# Designing a minibinder against a type II secretion system protein E domain

The target is a bacterial type II secretion system protein E domain-containing protein from Bacteria candidate phyla.

Target sequence: MVHQREVGKDTESFGHALKYCLREDPDVIFVGEMRDIETMRFALTAAETGHLLLSTLHTNSAVSSIERIIDVFPSAQHRQIRTQLAATMEAIFSQALLPGTGGGLVLAVEVLTATPAVRAMIRDGREHEIYGSIQTGQKYGMQTFNMSLARLVKSGEVRRSVALSYTRNSEELKRMLEEKEVKNSPQR

Starting binder: MSERERALRRLLRLVRRVLRSLGIRVGDDVRIEVDDGEDPHIRIFFAPTLRNRQLRASIVAILLRRRLRGRGFEVTVYLTPDEFSIEVRYV

Here is the predicted structure of the unmutated complex.
């Protein structure tokens, strides 16, 4: 009982800490389940009034999350929504829970943060270019889903085979698992 | 006391407040190093045992960057297999 409750509390305590942060900083809104147009519209309106919008969606991709947000709205509104999103978005967390080597669940996450370049890409409908910004934006706290998976594998928290089953680009992940070492290719 | 030393003390208080609001415990979950020399900065090292370390470090960095915007600090994230840390440098 105690072990199960403590593990569950630890997993959910991060979500609880985010809600606690909202009380201490009223400018922060966590939107983990944006499923309909009214929720999306409320979030965008709140973000325009200076709120920090944090979103977690059931996707493995920040680009997919942006597309999903825009696609909730009628196509006639897409230009307006792109402008609003580009101006107000601060971060998108696209996350998945994986079986850990320790028997529990481990979080992998893609993090996109809004730089001027990212904002322009959203505004101009060039979301497909954002992935490159994530790959090179580590100093802004950005990381691709594969970077997160690779780190979890290298730290021993997730098995390689499990990480490969959760990625949409296994060739990229395989290369990352090799690149961490100095480039003594081929590595055997 | 210089303006930079005063700013660094305010920064440390902000860092601790952000960590506390996220349930991240100094000493157990993170280690904070303060350098008040010629290039003043703070570094936050996330322990390997911290659950969801990647997400937590990213959120801390985002919150710090938002709250420090325009106040003369840069926030840099270091995410390697050996180091999960955030550096906040007074510029």
């Amino acid at each position: 009982m105690v072990h199960q409750r403590e593990v569950g509390k630890d997993t959910e305590s991060f979500g609880h800490a985010l809600k606690y942060c909202l009380r201490e900083d009223p400018d922060v809104i966590f939107v983990g389940e944006m499923r309909d147009i009214e929720t999306m519209r409320f979030a965008l309106t709140a973000a325009e009034t200076g709120h920090l919008l944090l979103s977690t969606l059931h996707t493995n991709s920040a680009v997919s999350s942006i597309e999903r947000i825009i696609d909730v709205f009628p196509s006639a509104q897409h230009r307006q929504i792109r402008t609003q999103l580009a101006a107000t978005m601060e971060a998108i967390f696209s996350q998945a829970l994986l079986p850990g080597t320790g028997g529990g669940l481990v979080l992998a996450v893609e993090v996109l943060t809004a730089t001027p370049a990212v904002r322009a890409m959203i505004r101009d409908g060039r979301e497909h270019e954002i992935y490159g910004s994530i790959q090179t934006g580590q100093k802004y706290g950005m990381q691709t889903f594969n970077m997160s998976l690779a780190r979890l594998v290298k730290s021993g928290e997730v098995r390689r085979s499990v990480a490969l089953s959760y990625t949409r680009n296994s060739e990229e992940l395989k290369r990352m698992l090799e690149e961490k070492e100095v480039k003594n290719s081929p590595q055997r | 006391m210089s303006e930079r030393e005063r700013a660094l003390r305010r920064l440390l208080r902000l860092v601790r407040r952000v960590l506390r609001s996220l349930g991240i415990r100094v000493g157990d979950d993170v280690r904070i190093e303060v350098d008040d020399g010629e290039d003043p900065h703070i570094r936050i090292f996330f322990a390997p045992t911290l659950r969801n370390r990647q997400l937590r470090a990213s959120i801390v960095a985002i919150l710090l960057r938002r709250r420090l915007r325009g106040r003369g600090f840069e926030v840099t994230v270091y995410l390697t297999p050996d180091e999960f840390s955030i550096e906040v440098r007074y510029v």

Every structure and effect described here is a computed prediction, and none has been measured.

## Helix 2 and the loop leading into it

What does F45W+N52Y+I62T do to the starting binder, whose N52 lies against target L107, whose I62 rests on target F93, and whose F45 has no stable contact? It gives a predicted gain, and this mutant becomes the baseline on which further mutations are made. The binder shifts: Y52 reaches target F14 as well as L107, T62 meets target E90, and binder Q54 hydrogen-bonds to target R151. A tyrosine covering hydrophobic surface may help, but the mutations cannot be credited separately.

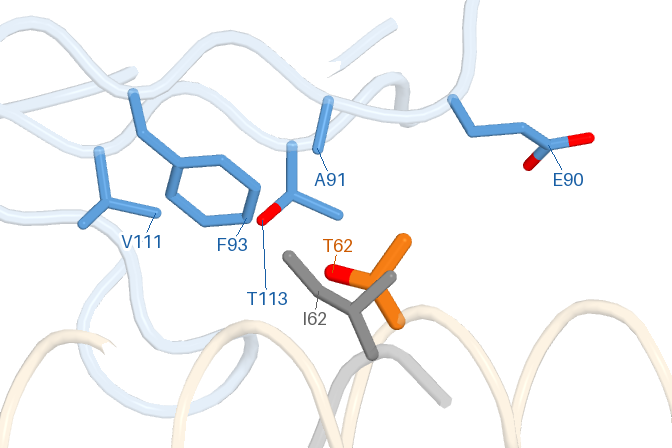
I62T near target E90, F93 and V111, with the old side chain gray, the new one orange and target residues blue. Dashes in these pictures mark polar contacts in a single prediction; the text counts only contacts that most of the models share.

Binder R66 hydrogen-bonds to the backbone of target G50 and touches L52, R67 pairs with target D25, and V77 bonds backbone to backbone with target K139 beside Y140 and G141. How does R66E+R67Y+V77L fare? Computed binding goes down sharply, so the baseline stays. The mutant cannot be placed reliably, plausibly because it gives up positive charge facing an acidic surface.

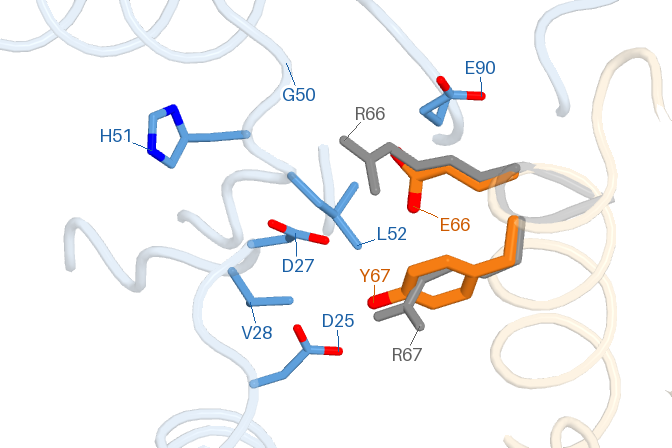
R66E+R67Y laid onto the baseline pose, near target D25, G50, L52 and E90.

What about Y52H+I59L+T76S, where binder Y52 covers target F14 and L107, I59 meets target F93, and T76 touches target K139? This is a predicted loss, and the mutant is dropped. No dependable binding position emerges. Each swap looks mild, but together they may loosen the fit against the target's nonpolar side chains.

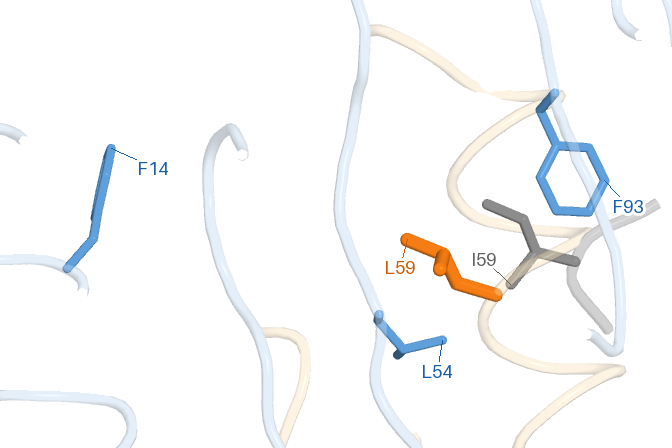
I59L beside target F14, L54 and F93.

Binder T62 touches target E90, R65 hydrogen-bonds to the target backbone at K139 and Y140, and R66 engages target G50 and L52. What happens when T62W+R65L+R66F makes all three hydrophobic? The predicted loss is large, and the baseline holds. The mutant's placement is uncertain. Leucine and phenylalanine side chains cannot donate the arginines' hydrogen bonds, a likely cost, and tryptophan may also be too bulky.

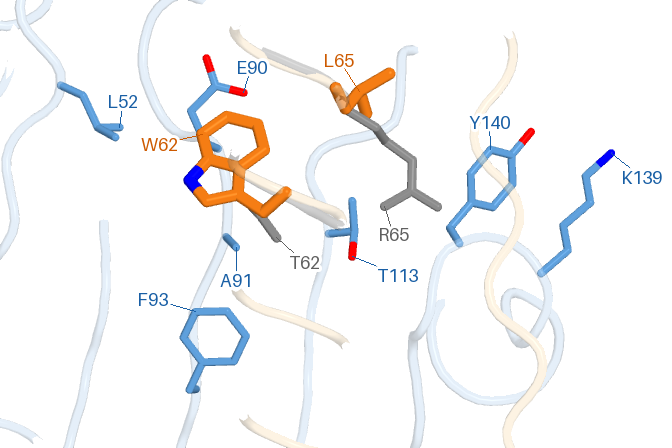
T62W+R65L laid onto the baseline pose, near target E90, F93, K139 and Y140.

How does the binder respond to L55I+R67Q, given that its L55 sits among target F14, F93 and L107 and its R67 forms a salt bridge with target D25? Computed binding falls steeply, and neither mutation is kept. There is no trustworthy complex to inspect. Isoleucine branches closer to the backbone and may fit the patch poorly, while glutamine lacks the charge for a salt bridge; either could be responsible.

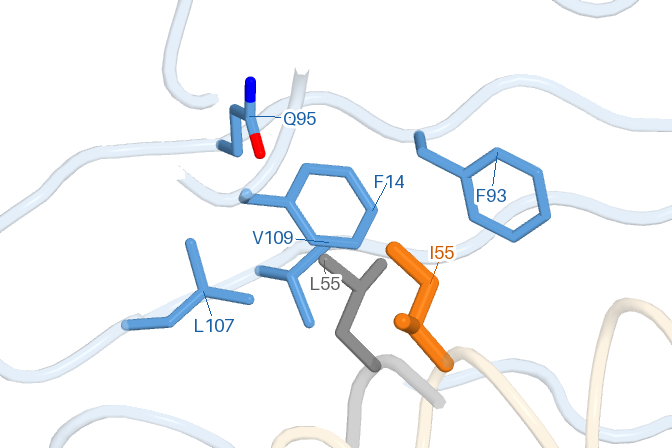
L55I among target F14, F93, L107 and V109.

## The helices and the surrounding loops

Binder S21, in helix 1, only grazes target C21, and binder D82 has no regular partner. What comes of S21A+D82H? Computed binding goes up, making this the baseline. A21 now settles against target C21, H82 meets target S155, and binder T80 gains a backbone hydrogen bond to target R151. Alanine suits both a helix and a nonpolar neighbor, though the histidine could matter as much.

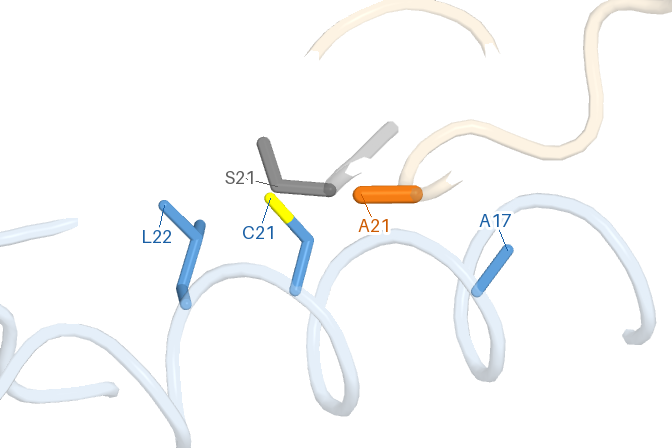
S21A facing target A17, C21 and L22.

In this baseline, binder I59 contacts target F14 and F93, while binder E74 makes no lasting contact. Where does I59L+E74Q lead? It leads to a predicted loss and is set aside. L59 keeps target F93 but trades F14 for L18, and Q74 remains unengaged. Both mutants containing I59L have lost ground, suggesting that isoleucine's shape fits better here, although neither tests it alone.

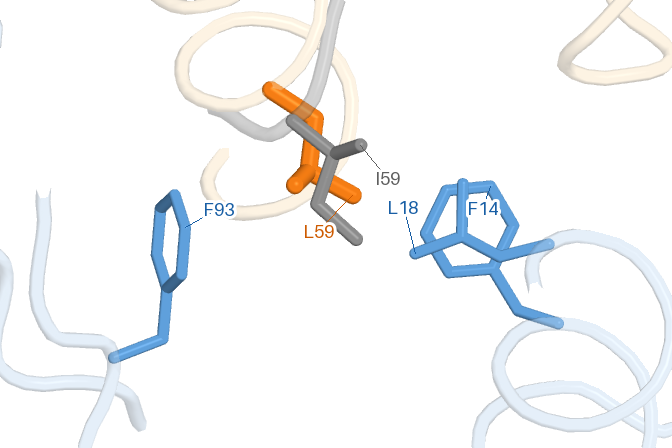
I59L with target F14, L18 and F93.

What follows from R51K+E83R+R89Q, when binder R51 forms a salt bridge with target D10 and the other two positions have no consistent contact? Computed binding is essentially unchanged, and the baseline is retained. K51 loses the bridge and just brushes target L105, while R83 and Q89 find no partner. The bridge may be dispensable, or a new one between binder R67 and target D27 may offset its loss.

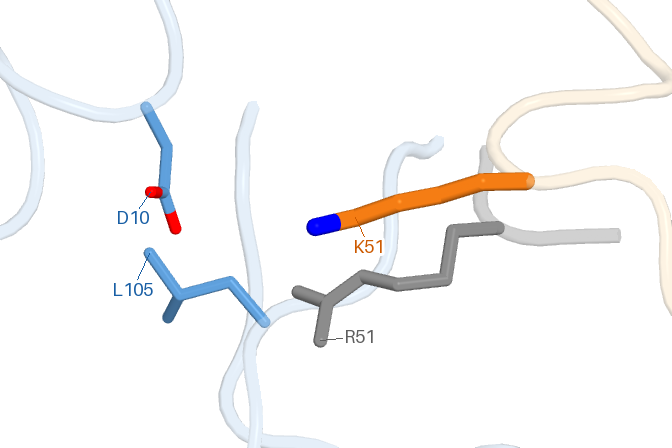
R51K near target D10 and L105.

Binder A21 rests on target C21, and binder P81 lies against target K154 and E181. Which way does A21F+P81D move the prediction? Computed binding goes down, so both mutations are discarded. F21 spreads across target C21, L22, E24 and D25, but D81 only skims target R151 and K154, and binder H82 leaves target S155. The looser loop may outweigh the added contact, or the ring may sit unfavorably beside acidic groups.

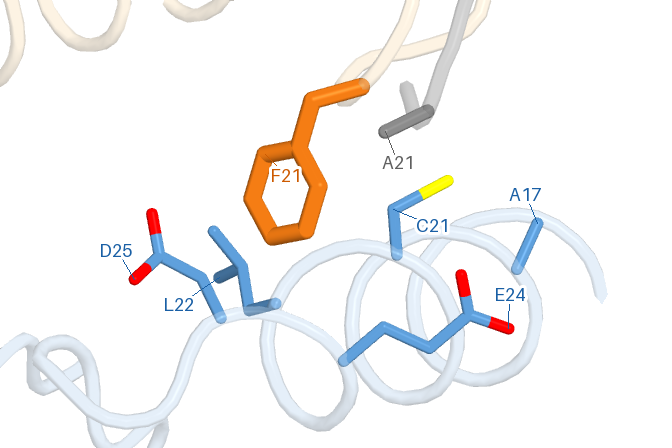
A21F alongside target C21, L22, E24 and D25.

## Strand 3 and the loop after it

Binder L79 touches target Q138 and R151 and makes a backbone hydrogen bond to N184; binder T80 touches target N184 and makes one to R151. What is the effect of trimming them with L79G+T80S? The prediction stays about level, and the baseline stands. Both new residues make only glancing contact, while binder F84 now leans on target R151 and Q54 on target S148. Either the original side chains contribute little, or these other contacts compensate.

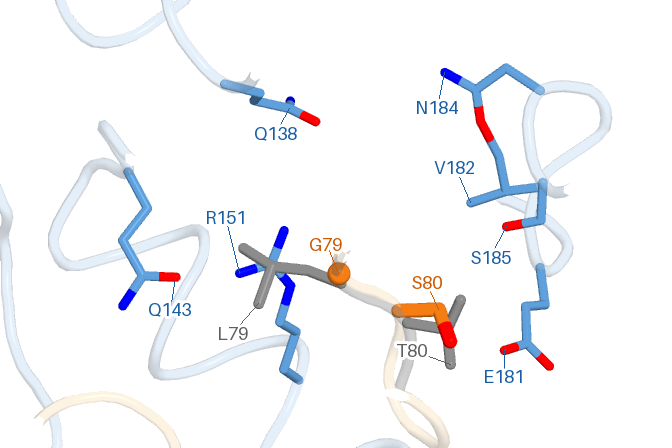
L79G+T80S near target Q138, R151, E181 and N184.

And R65S+P81I, where binder R65 lies along target Y140 and bonds to its backbone, and P81 meets target K154 and E181? The result is a predicted loss, and it is not carried forward. S65 has no stable contact, I81 retains only target K154, and binder H82 again leaves target S155. Serine is probably too short to replace arginine, and isoleucine may disturb the loop.

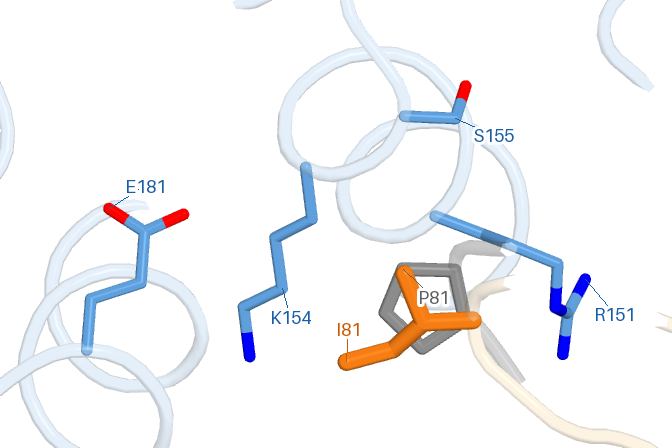
P81I beside target R151, K154, S155 and E181.

R31E+P81A changes that same proline against target K154 and E181, along with binder R31, which has no steady partner. What does this pair do? Computed binding rises, and the mutant takes over as baseline. A81 keeps target K154 and adds a backbone hydrogen bond to E181, while binder R67 gains a salt bridge to target D27. Alanine has the backbone NH that proline lacks, but so do aspartate and isoleucine, so its small size may be what matters. E31 stays unengaged, though its charge could contribute.

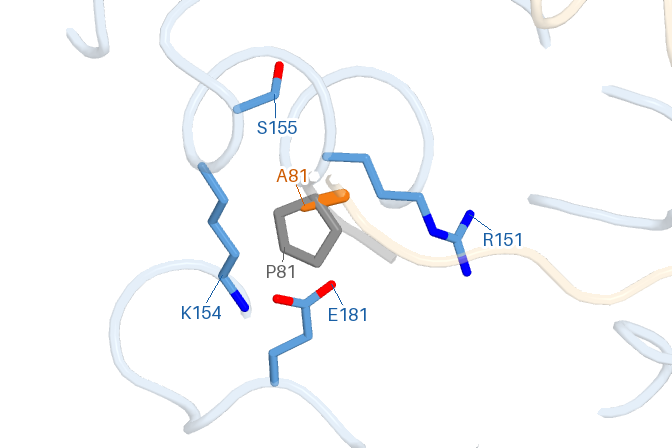
P81A beside target R151, K154, S155 and E181.

## Helix 2 and the strands

Binder R66 bonds to the backbone of target G50 and touches L52 and E90. Binder R69 pairs with target E90 but sits near the positive target R119. How does R66Q+R69W turn out? It brings a large predicted loss and is rejected. No reliable arrangement is found, which suggests that any relief of repulsion from target R119 is worth less than the arginines' interactions.

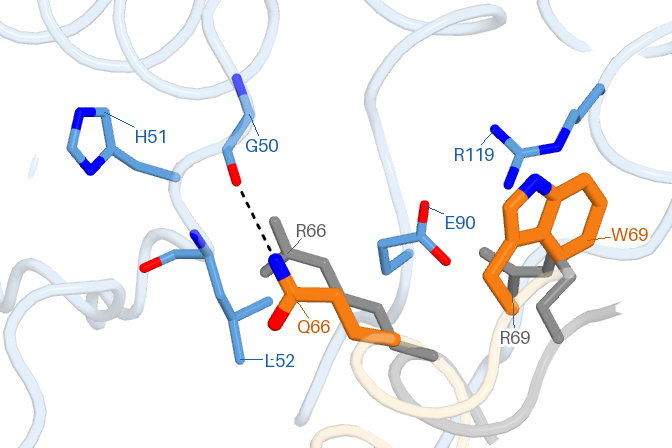
R66Q+R69W near target G50, L52, E90 and R119.

What do the aromatic rings of R20F+L79Y do, where binder R20 hardly reaches target E24 and L79 lies on target R151? Computed binding drops a long way, leaving the baseline in place. F20 remains marginal, yet Y79 touches target Q138 and R151 and hydrogen-bonds with the backbones of M142 and N184. These richer contacts do not explain the loss.

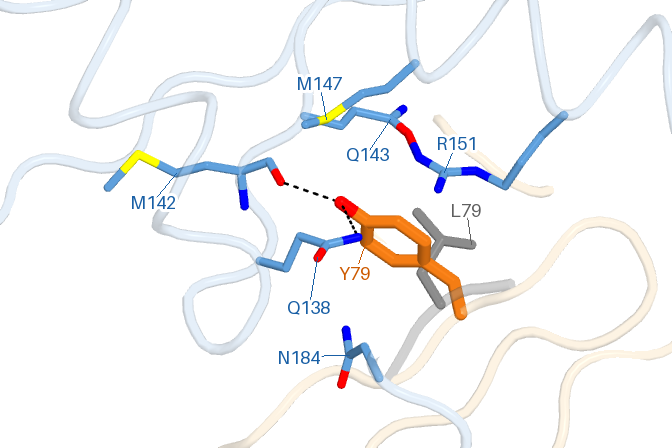
L79Y among target Q138, M142, R151 and N184.

Binder L55 occupies the patch formed by target F14, F93 and L107, and binder Y78 lightly brushes target N184. What should we expect of L55F+Y78F? A large predicted loss follows, and the mutant is abandoned. F55 keeps those neighbors and adds target L18, while F78 meets target P186. The contacts show no obvious defect, but both replacements of L55 accompany large losses, so the patch may prefer leucine's particular shape.

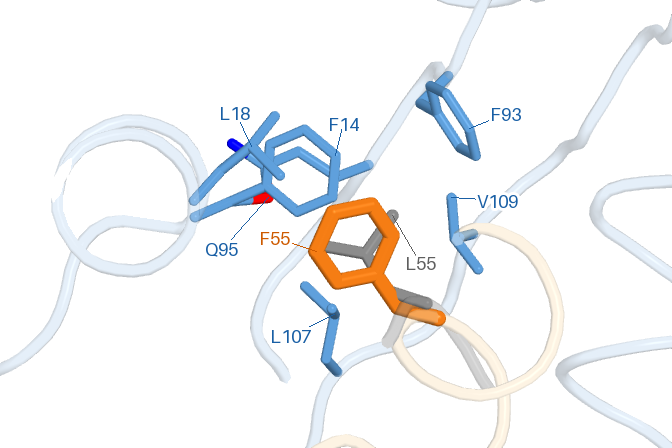
L55F among target F14, L18, F93 and L107.

How about R66E+R69A, at the binder arginines that together engage target G50, L52 and E90? Computed binding goes far down, and the arginines stay. The mutant has no well-defined position on the target. Glutamate could repel target E90, but neutral replacements of R66 also accompany large losses, so losing arginine is the more general explanation.

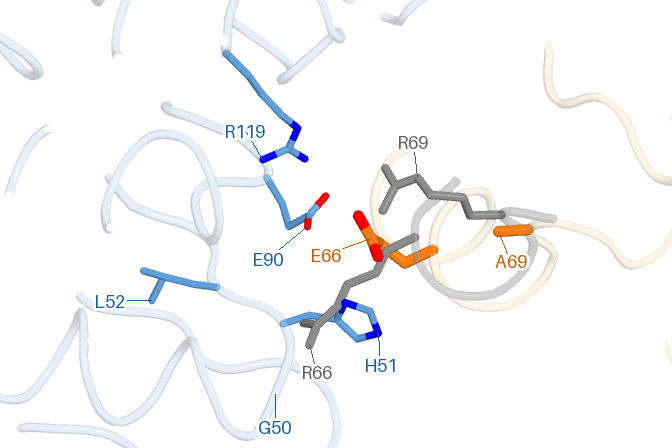
R66E+R69A near target G50, L52, E90 and R119.

Binder R43, on strand 2, touches target P186, and binder E83 grazes target S185. What does R43V+E83W bring? It brings a predicted gain, and both mutations are kept. V43 still meets target P186, while W83 has no persistent contact. Binder R53 gains a salt bridge with target E157, and binder Y78 and T80 settle against target N184. Valine suits a strand and a nonpolar proline neighbor, which may help, though its effect is not isolated.

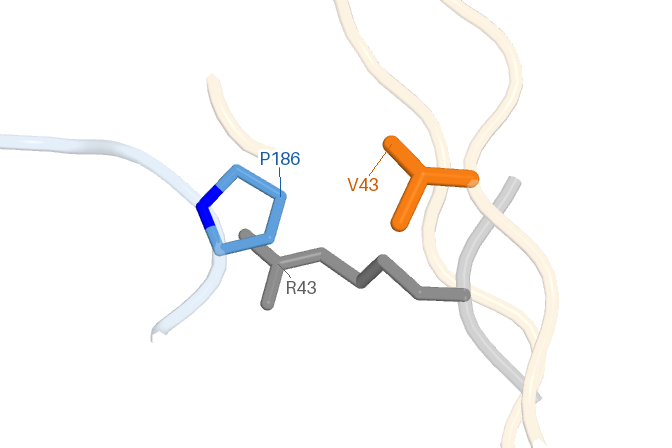
R43V next to target P186.

## The interface as a whole

This last mutant is the best design, with a large predicted gain over the start and a confidently modelled interface. It carries S21A+R31E+R43V+F45W+N52Y+I62T+P81A+D82H+E83W.

Final binder: MSERERALRRLLRLVRRVLRALGIRVGDDVEIEVDDGEDPHIVIWFAPTLRYRQLRASIVATLLRRRLRGRGFEVTVYLTAHWFSIEVRYV

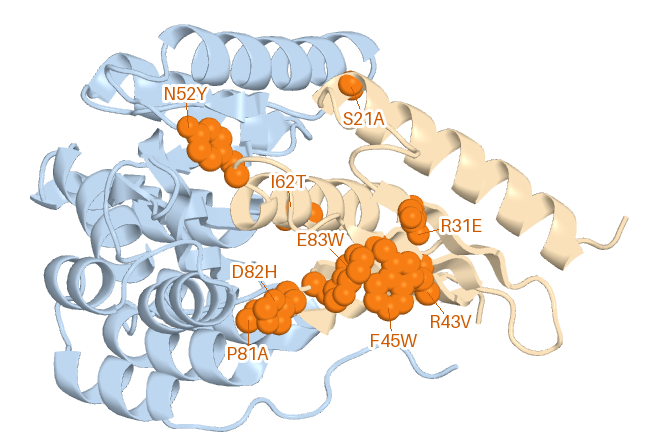
The final complex, with the target pale blue, the binder pale orange and side chains that differ from the start as orange spheres.

What, then, does this target want? Every mutant combines mutations, so preferences at single positions are inferences. The predictions favor a closely fitted hydrophobic center on target F14, F93 and L107, with leucine at binder position 55, isoleucine at 59 and tyrosine at 52 on the edge.

Beside that center, they favor long, positive hydrogen-bond donors: binder R65 for the backbone of target Y140, R66 and R69 for target E90, and R67 for target D25. The evidence is strongest for R66, since every mutant replacing it shows a large predicted loss.

Along the strands, the favored design pairs the backbone of binder V77 with target K139, sets nonpolar V43 and W45 against target P186, and places a small alanine at 81 beside target K154 and E181. The predictions argue against stripping the arginines, reshaping binder L55 or I59, or adding aromatic bulk at binder positions 21 or 79 merely because it touches more of the target.